User: The target is a response regulator receiver protein from Desulfobacca acetoxidans, and the design is an 81-residue minibinder.

Target sequence: MPETIVIIDDEPDLLDLLKLILTEKTDYTILTTTDPKQALDWHREHHADVFISDLRMPQMEGIELLKLVKDLDPDTPFIIMTAFGTIESAVEAMRQGAFDYITKPFRKEQILMTINKAFNQRRKSQARA

Starting design: MLEEIREALRELRALMAEYRRLVRELLAIYRAKGGNRGAREFIEEIDEALDRVNDKVRENQKKVKRAIREYERLRRELAAQ

The predicted pose of the binder on its target:
């Protein structure tokens, strides 16, 4: 089974861009949704290897999603996407166990580097379990 | 709160809005051409088109980060009194 990234953001065009970049540059399976409940359903069915989520979403704040994802699988790295208007919330998410954060607008190289670090952490955690 | 932080955040919001519009426009062009140039060429074009916006974002991010550090330091000093 290919390693899987789940990406949640309420802006479909940004999701389409991210999916294009990651599909072109990696062999990971890229699942995107604007609905955090759909992302949780995917995680319950098959624990994703990396989560990337916006903090501000109408149906569920990203910190709440972080907690639910970690409850299901504590070893799943959860990366925050944030604009500068939500930096204080990103700092709180780091205190709650987020792996790292990416600022919007993002650069392709920074996204790829952060994802690679997250997968390395995930693989190390899974090897010791 | 420093007026510099508020102005920098306002500029960052405007730059993010410009970024979203540009992404939407470029994706629409890519989809309309049926991906004839491929995803790799599109990704390179969008990076180049966004370079100026990204440079302005980087400048403003540095201003905000420095200002936040100064604010946090001052807040700690006042709390210690």
């Amino acid at each position: 089974m290919p390693e899987t990234i789940v990406i949640i953001d309420d802006e479909p065009d940004l999701l389409d861009l991210l999916k294009l970049i990651l599909t072109e540059k990696t062999d990971y399976t890229i699942l995107t949704t604007t609905d955090p409940k759909q992302a949780l359903d995917w995680h319950r069915e098959h624990h994703a290897d990396v989560f990337i989520s916006d903090l501000r979403m109408p149906q569920m704040e990203g910190i709440e999603l972080l907690k639910l994802v970690k409850d299901l699988d504590p070893d799943t790295p959860f990366i925050i996407m944030t604009a500068f208007g939500t930096i204080e919330s990103a700092v709180e998410a780091m205190r709650q166990g987020a792996f790292d954060y990416i600022t919007k607008p993002f650069r392709k190289e920074q996204i790829l580097m952060t994802i690679n670090k997250a997968f390395n952490q995930r693989r190390k955690s899974q090897a010791r379990a | 709160m420093l007026e510099e932080i508020r102005e920098a955040l306002r500029e960052l919001r405007a730059l993010m809005a410009e970024y979203r519009r540009l992404v939407r426009e470029l994706l629409a062009i890519y989809r309309a051409k049926g991906g004839n140039r491929g995803a790799r060429e599109f990704i390179e074009e969008i990076d180049e088109a966004l370079d100026r916006v990204n440079d302005k974002v980087r400048e403003n991010q540095k201003k905000v980060k420095r200002a936040i550090r100064e604010y946090e330091r001052l807040r700690r000093e006042l709390a210690a009194q």

How does it sit?

Reply: Every structure and binding outcome here comes from computation, with nothing measured. The binder lays two helices across the target. At one end, its L9, L12, Q61 and V64 gather around target F84. In the middle, its M16, Y19 and V57 cover target P105, while N54, D55 and R58 face target R107. Toward the other end, it lies along the target helix carrying D13, L17, L20 and E24.

User: Take that as the parent, with swaps always on the binder. In Y19M/I43Y, Y19 rests on target P105, and I43 on target I21, E24 and K108. Is this mutant a predicted upgrade or downgrade?

Reply: A downgrade, with no reliable placement on the target. Tyrosine may crowd the space that isoleucine fills, or methionine may cover the proline less well than a ring does.

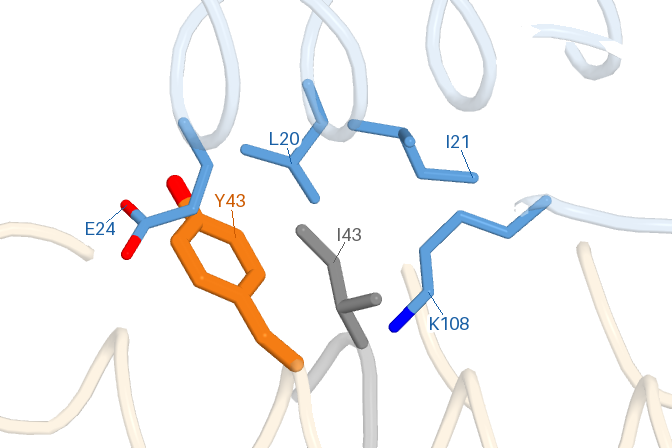
I43Y near target L20, I21, E24 and K108, with the old side chain gray, the new one orange and target residues blue. Here and below, any dashes link polar atoms that lie close in one sampled model; the text goes by what most predictions agree on, which may be fewer bonds.

User: In A39L/R40L, A39 grazes target L20 and E24, while R40 forms a salt bridge with that glutamate near target K25. Is the mutant expected to bind worse?

Reply: Yes, worse, and its position becomes uncertain. Leucines cannot pair with the acidic E24, which may account for the loss.

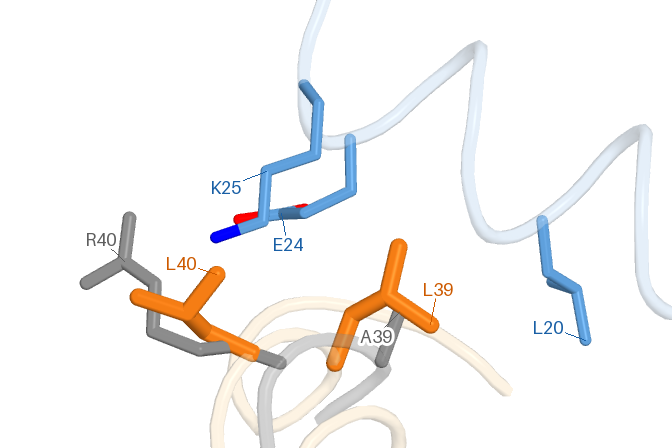
A39L/R40L beside target L20, E24 and K25.

User: D55 has a salt bridge to target R107. Does D55E make the modelled binding weaker?

Reply: No, stronger, so this becomes the parent. Yet the longer E55 has no lasting contact with the target, and the contacts leave the gain unexplained.

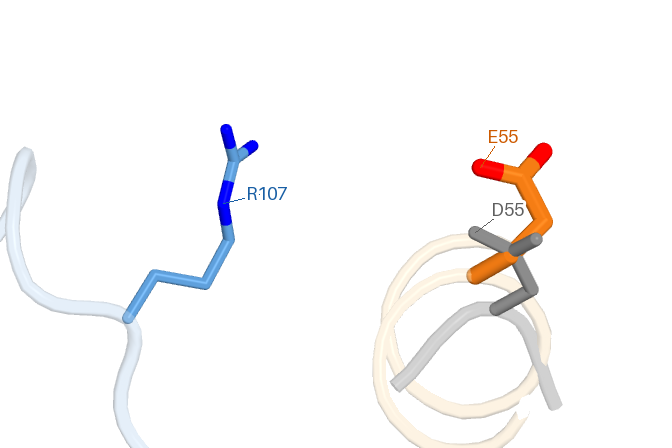
D55E and target R107.

User: In L12T/I43D, L12 lies against target F84, and I43 against target I21, E24 and K108. Upgrade or downgrade in the predictions?

Reply: A large downgrade, with no dependable binding arrangement. Both swaps remove greasy surface, and aspartate would put a negative charge beside target E24. Either could be responsible.

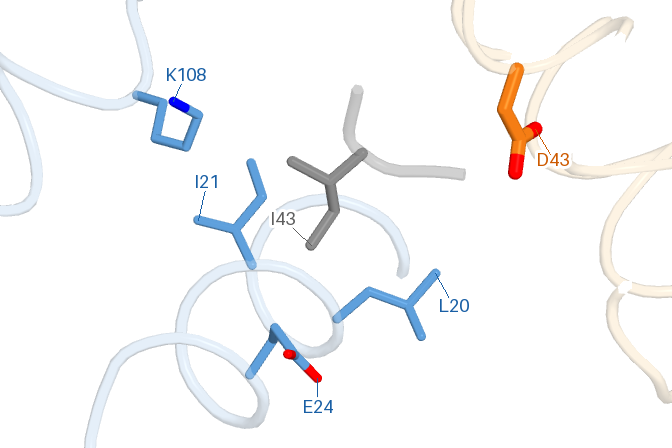
I43D laid onto the parent's pose, with target L20, I21, E24 and K108.

User: Y30R/V57I changes Y30, which covers target L20, and V57, which meets target P105. Is it predicted to bind worse?

Reply: Yes, far worse, and it cannot be placed with confidence. Arginine may be a poor cover for leucine, or the larger isoleucine may not fit against the proline.

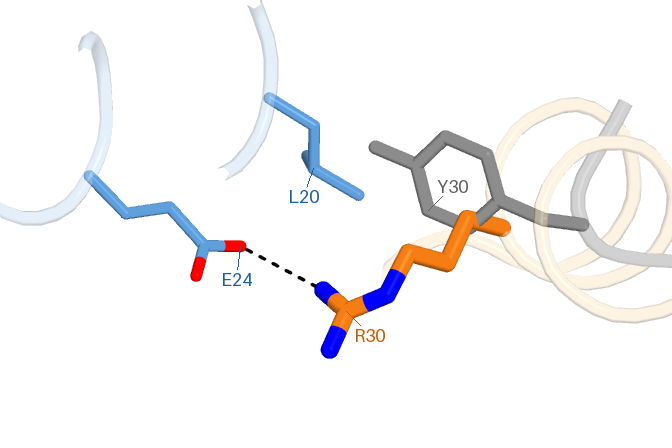
Y30R near target L20 and E24.

User: K65 leans on target F84 in the parent. Does K65R weaken the computed binding?

Reply: No, it is about unchanged, and the parent stays. R65 only brushes F84, suggesting that the lysine's contact matters little.

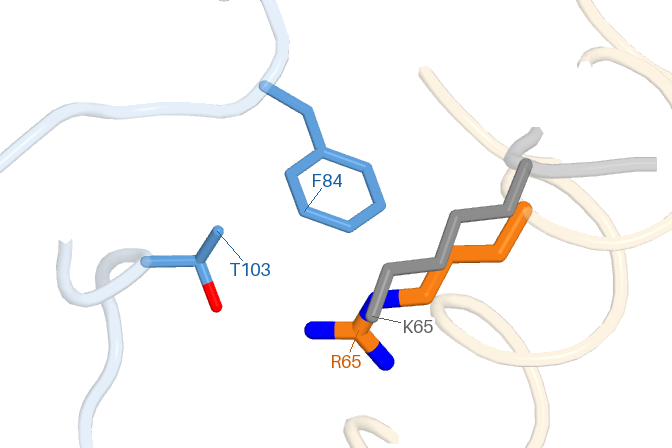
K65R with target F84 and T103.

User: In Y30E/R40E, Y30 sits on target L20 and R40 pairs with target E24. A predicted upgrade or downgrade?

Reply: A downgrade, without a trustworthy pose. Position 30 loses its aromatic ring, and position 40 probably repels the glutamate it used to attract.

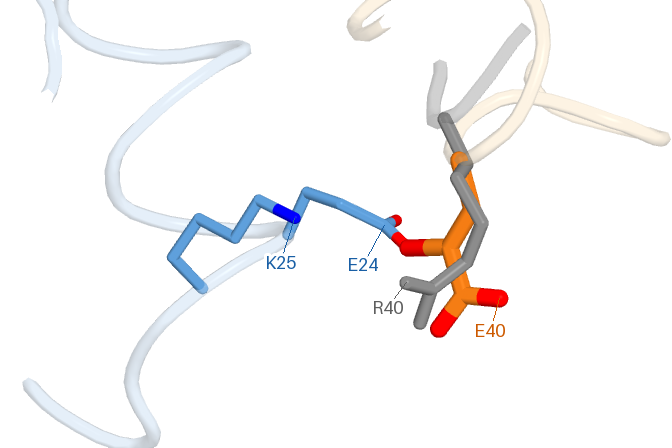
R40E near target E24 and K25.

User: For A39R/V64I, A39 hardly reaches target L20 and E24, and V64 touches target F84. Is this one expected to bind worse?

Reply: No, better, and both swaps enter the parent. R39 stretches across target L20, T23 and E24, forming a salt bridge with E24. I64 stays on F84, while binder R40 and K65 lose packing contacts. Arginine plausibly suits this patch by combining a long carbon stem with a positive tip, though I64 may share the credit.

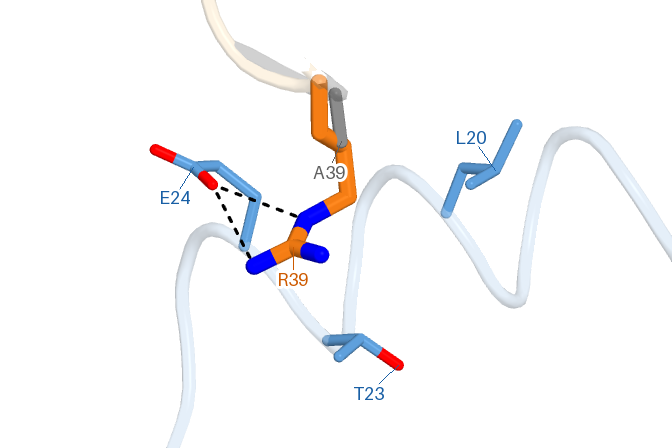
A39R with target L20, T23 and E24.

User: In Y19F/D47E, Y19 now contacts target L14 and P105, and D47 has a salt bridge to target K108. Is the mutant a weaker binder in the model?

Reply: Yes, much weaker, with no convincing fit to the target. Both swaps look mild, but the tyrosine's hydroxyl or the aspartate's short reach may matter. This pair cannot separate them.

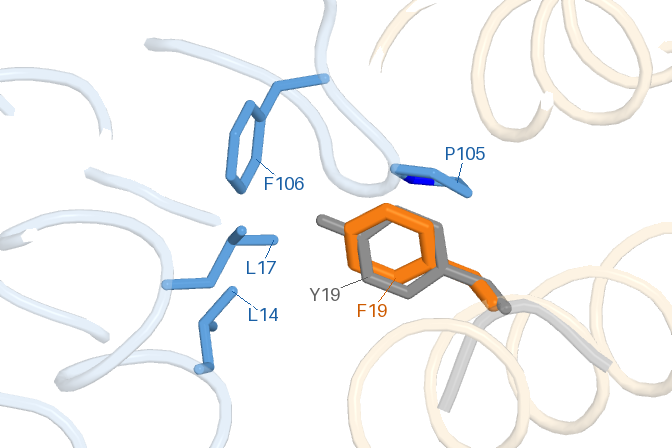
Y19F among target L14, L17, P105 and F106.

User: R31Q/N54H replaces R31, which forms salt bridges with target D13 and D16, and N54, which rests on target R107. Is that computed as an upgrade or a downgrade?

Reply: A downgrade. H54 keeps the R107 contact and adds a hydrogen bond to the backbone of target F106, but Q31 finds no steady partner and binder R39 leaves target T23. The lost salt bridges are a likely cost.

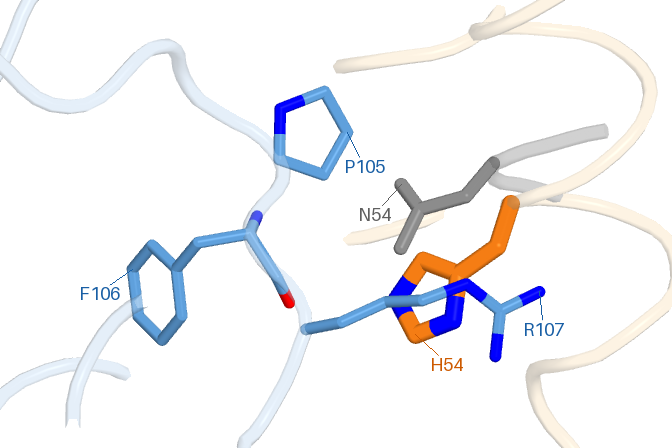
N54H beside target P105, F106 and R107.

User: In D47E/N54F, D47 pairs with target K108 and N54 touches target R107. Is binding predicted to get worse?

Reply: No, better, making this the parent. F54 spreads over target P105, F106 and R107. E47 gives up the K108 salt bridge for one with R107, and makes hydrogen bonds involving the backbone at both residues. The broad ring probably suits this loop, although neither swap is tested alone. Since D47E is tolerated here, Y19F becomes the likelier cause of the earlier drop.

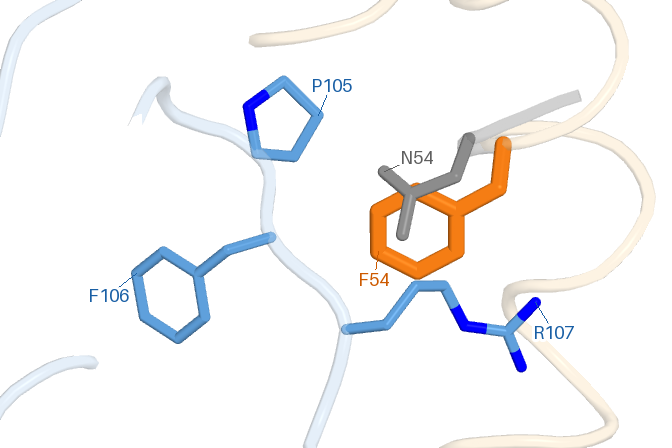
N54F beside target P105, F106 and R107.

User: For L12E/Q61E/K65R, L12 and Q61 both touch target F84, while K65 currently has no steady partner. Does the mutant weaken predicted binding?

Reply: Yes, it is weaker. E61 and R65 lie against F84, but E12 scarcely reaches it. Farther away, binder R31 loses its bridge to target D13, and R39 its packing on target L20 and E24. Replacing leucine with a charge may unsettle the fit, despite some new contacts elsewhere.

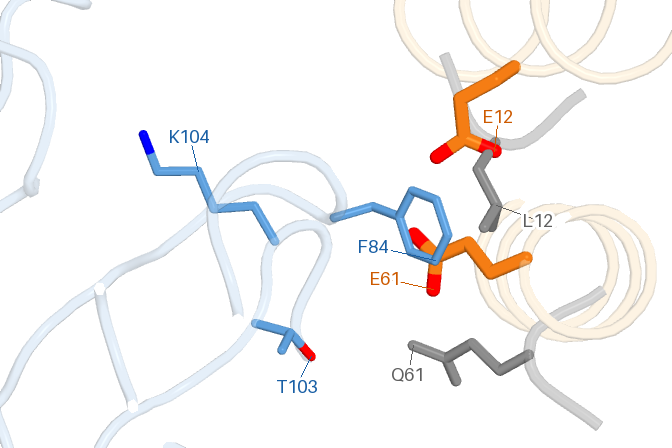
Q61E and L12E with target F84, T103 and K104.

User: In V23I/V57A/Q61E, V23 meets target D13 and L17, V57 meets target P105, and Q61 meets target F84. Upgrade or downgrade, as modelled?

Reply: An upgrade, and all three swaps carry forward. Each new residue keeps the same partners. Binder V53 joins in on P105 and K65 returns to F84, though E47 loses its bonds to target R107 and lies near the like-charged target E109. Perhaps isoleucine fills more space while alanine lets the helix settle closer, but no single swap can be credited.

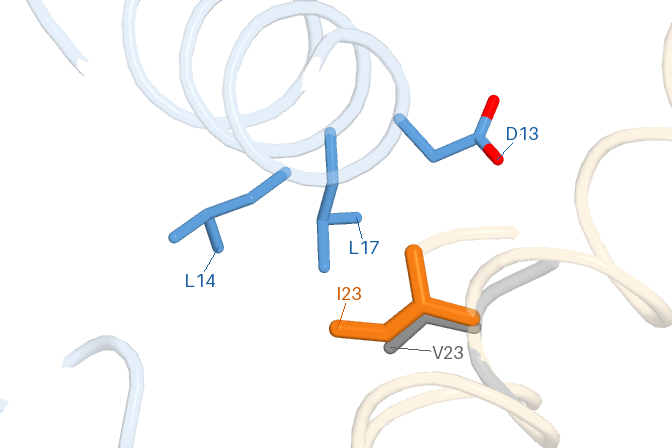
V23I with target D13, L14 and L17.

User: R40K/I46V alters R40, bridged to target E24, and I46, which touches target L17. Is it expected to bind worse?

Reply: No, about equally, so the parent stands. K40 lies against E24 without the salt bridge, and V46 still reaches L17. With binder R39 also serving that glutamate, the bridge from position 40 may be dispensable.

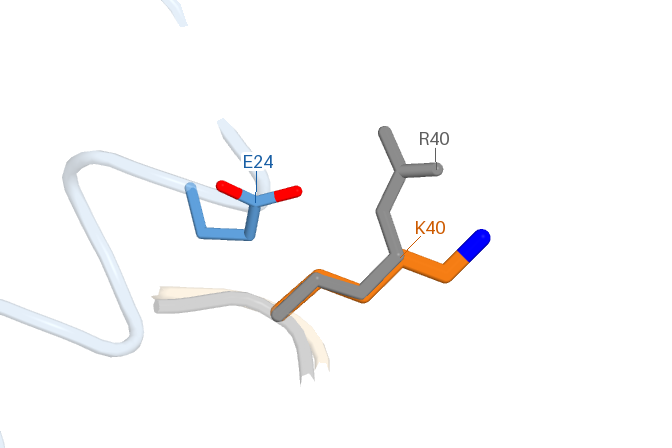
R40K and target E24.

User: In L27N/F42I, L27 rests on target D13 and F42 on target L20. Does this make a weaker binder in the predictions?

Reply: Yes, far weaker. N27 makes a hydrogen bond to the D13 backbone, but I42 has no steady hold on the target. Binder R39 also loses its packing on target L20 and E24, and Y19 leaves target L14. Stripping nonpolar cover from this target helix probably costs more than the hydrogen bond returns.

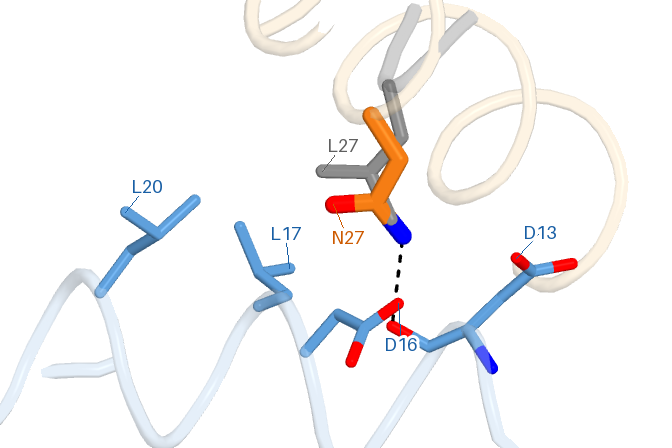
L27N with target D13, D16, L17 and L20.

User: For L12E/K65R, both old residues lie against target F84. A predicted upgrade or downgrade?

Reply: A large downgrade. E12 touches F84 and hydrogen bonds to its backbone, while R65 bonds to target Y101. However, binder R31 loses its bridge to target D13, and R39 stops packing on target L20 and E24. Local gains seem to come at the expense of the distant end.

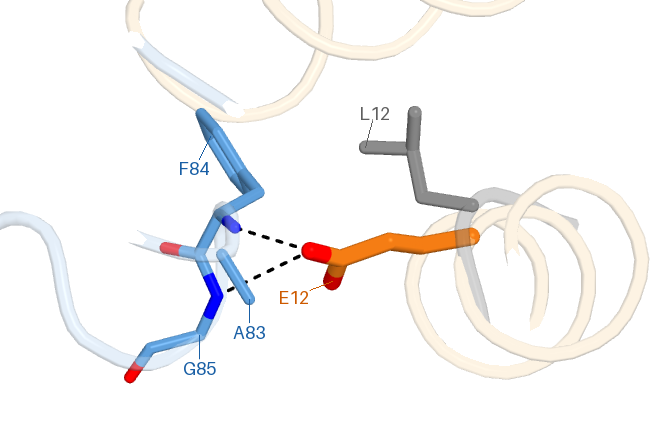
L12E near target A83, F84 and G85.

User: L12E/K56E/K65R changes the same F84 contacts, plus K56, which has no regular contact with the target. Is it modelled to bind worse?

Reply: No, about the same, and the parent is kept. E12 packs against target A83 and F84 and bonds to the backbone of F84 and G85. R65 lies on F84, and the distant contacts survive. K56E is the only difference from the previous mutant, so it appears to offset the loss, but E56 has no steady partner to explain how.

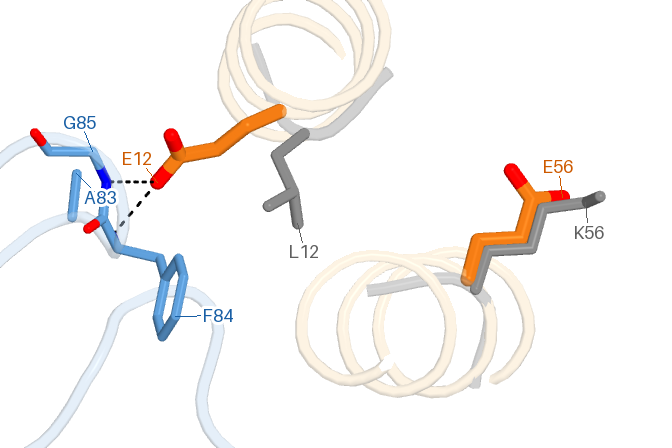
L12E and K56E, with target A83, F84 and G85.

User: Does L12E alone, replacing the leucine on target F84, weaken the computed binding?

Reply: Yes, greatly. E12 again touches F84 and bonds to its backbone, while binder Y19 leaves target L14 and R39 loses its packing on target L20 and E24. This swap is enough to cause a drop. Glutamate may pull the binder into a poorer position unless other changes compensate.

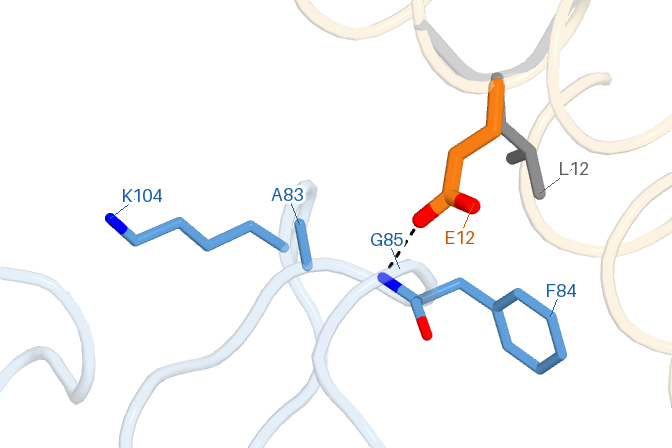
L12E with target A83, F84, G85 and K104.

User: In K65R/I68R, K65 touches target F84 and I68 has no stable contact. Is the prediction an upgrade or a downgrade?

Reply: Neither; it is a sideways move, and the parent remains. R68 gains a salt bridge to target E88, while R65 only skims F84. A charge pair at the rim, probably exposed to water, seems to add little.

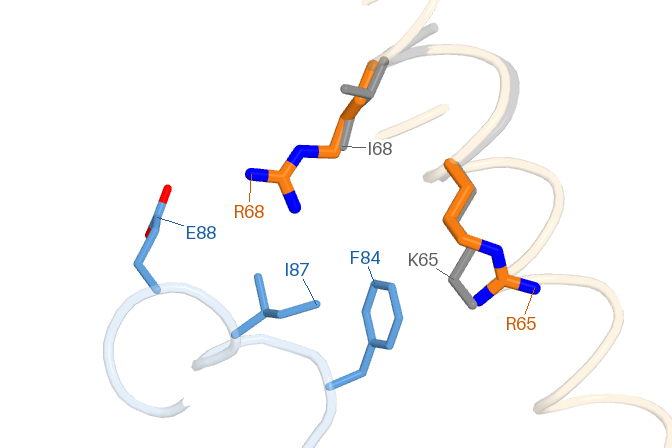
I68R and K65R near target F84, I87 and E88.

User: Which design comes out best, and what does this target want?

Reply: The best carries V23I/A39R/D47E/N54F/D55E/V57A/Q61E/I64 in place of the starting residues, that last one from V64I. Its modelled interface is confident, and it is predicted to bind far better than the start.

Final design: MLEEIREALRELRALMAEYRRLIRELLAIYRAKGGNRGRREFIEEIEEALDRVFEKARENEKKIKRAIREYERLRRELAAQ

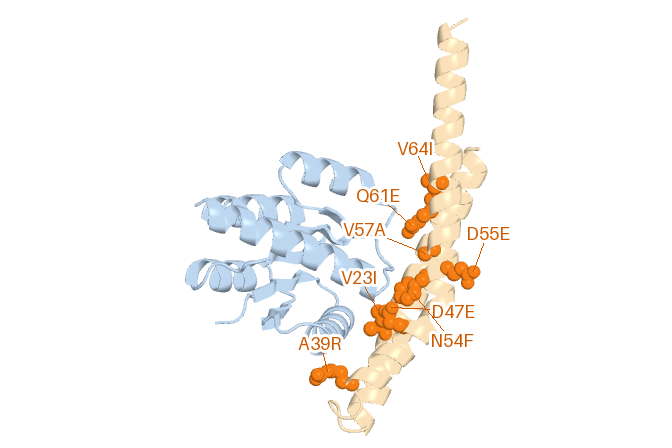
The whole final complex, with the target pale blue, the binder pale orange and side chains that differ from the start as orange spheres.

The predictions favor nonpolar cover for the target's hydrophobic patches. Binder L12 and I64 sit on target F84. Binder M16, Y19, V53 and a small A57 surround target P105, with an aromatic F54 spanning P105 to R107. Binder I23, L27, Y30, F42, I43 and I46 line the target helix from D13 to E24.

Around that core, they favor complementary charges: binder R20 for target E11, R31 for D13 and D16, and R39 with R40 for E24, along with acidic E47 and D51 facing target K108 and R107. Binder positions 40, 46, 65 and 68 tolerate the swaps tried on the final design.

They disfavor L12E in most settings, as well as mutants that replace Y19, Y30, R31 or I43, or the L27 and F42 pair, though those swaps come in combinations that blur the blame. An added hydrogen bond or salt bridge is no assurance of better predicted binding, especially when packing elsewhere is lost.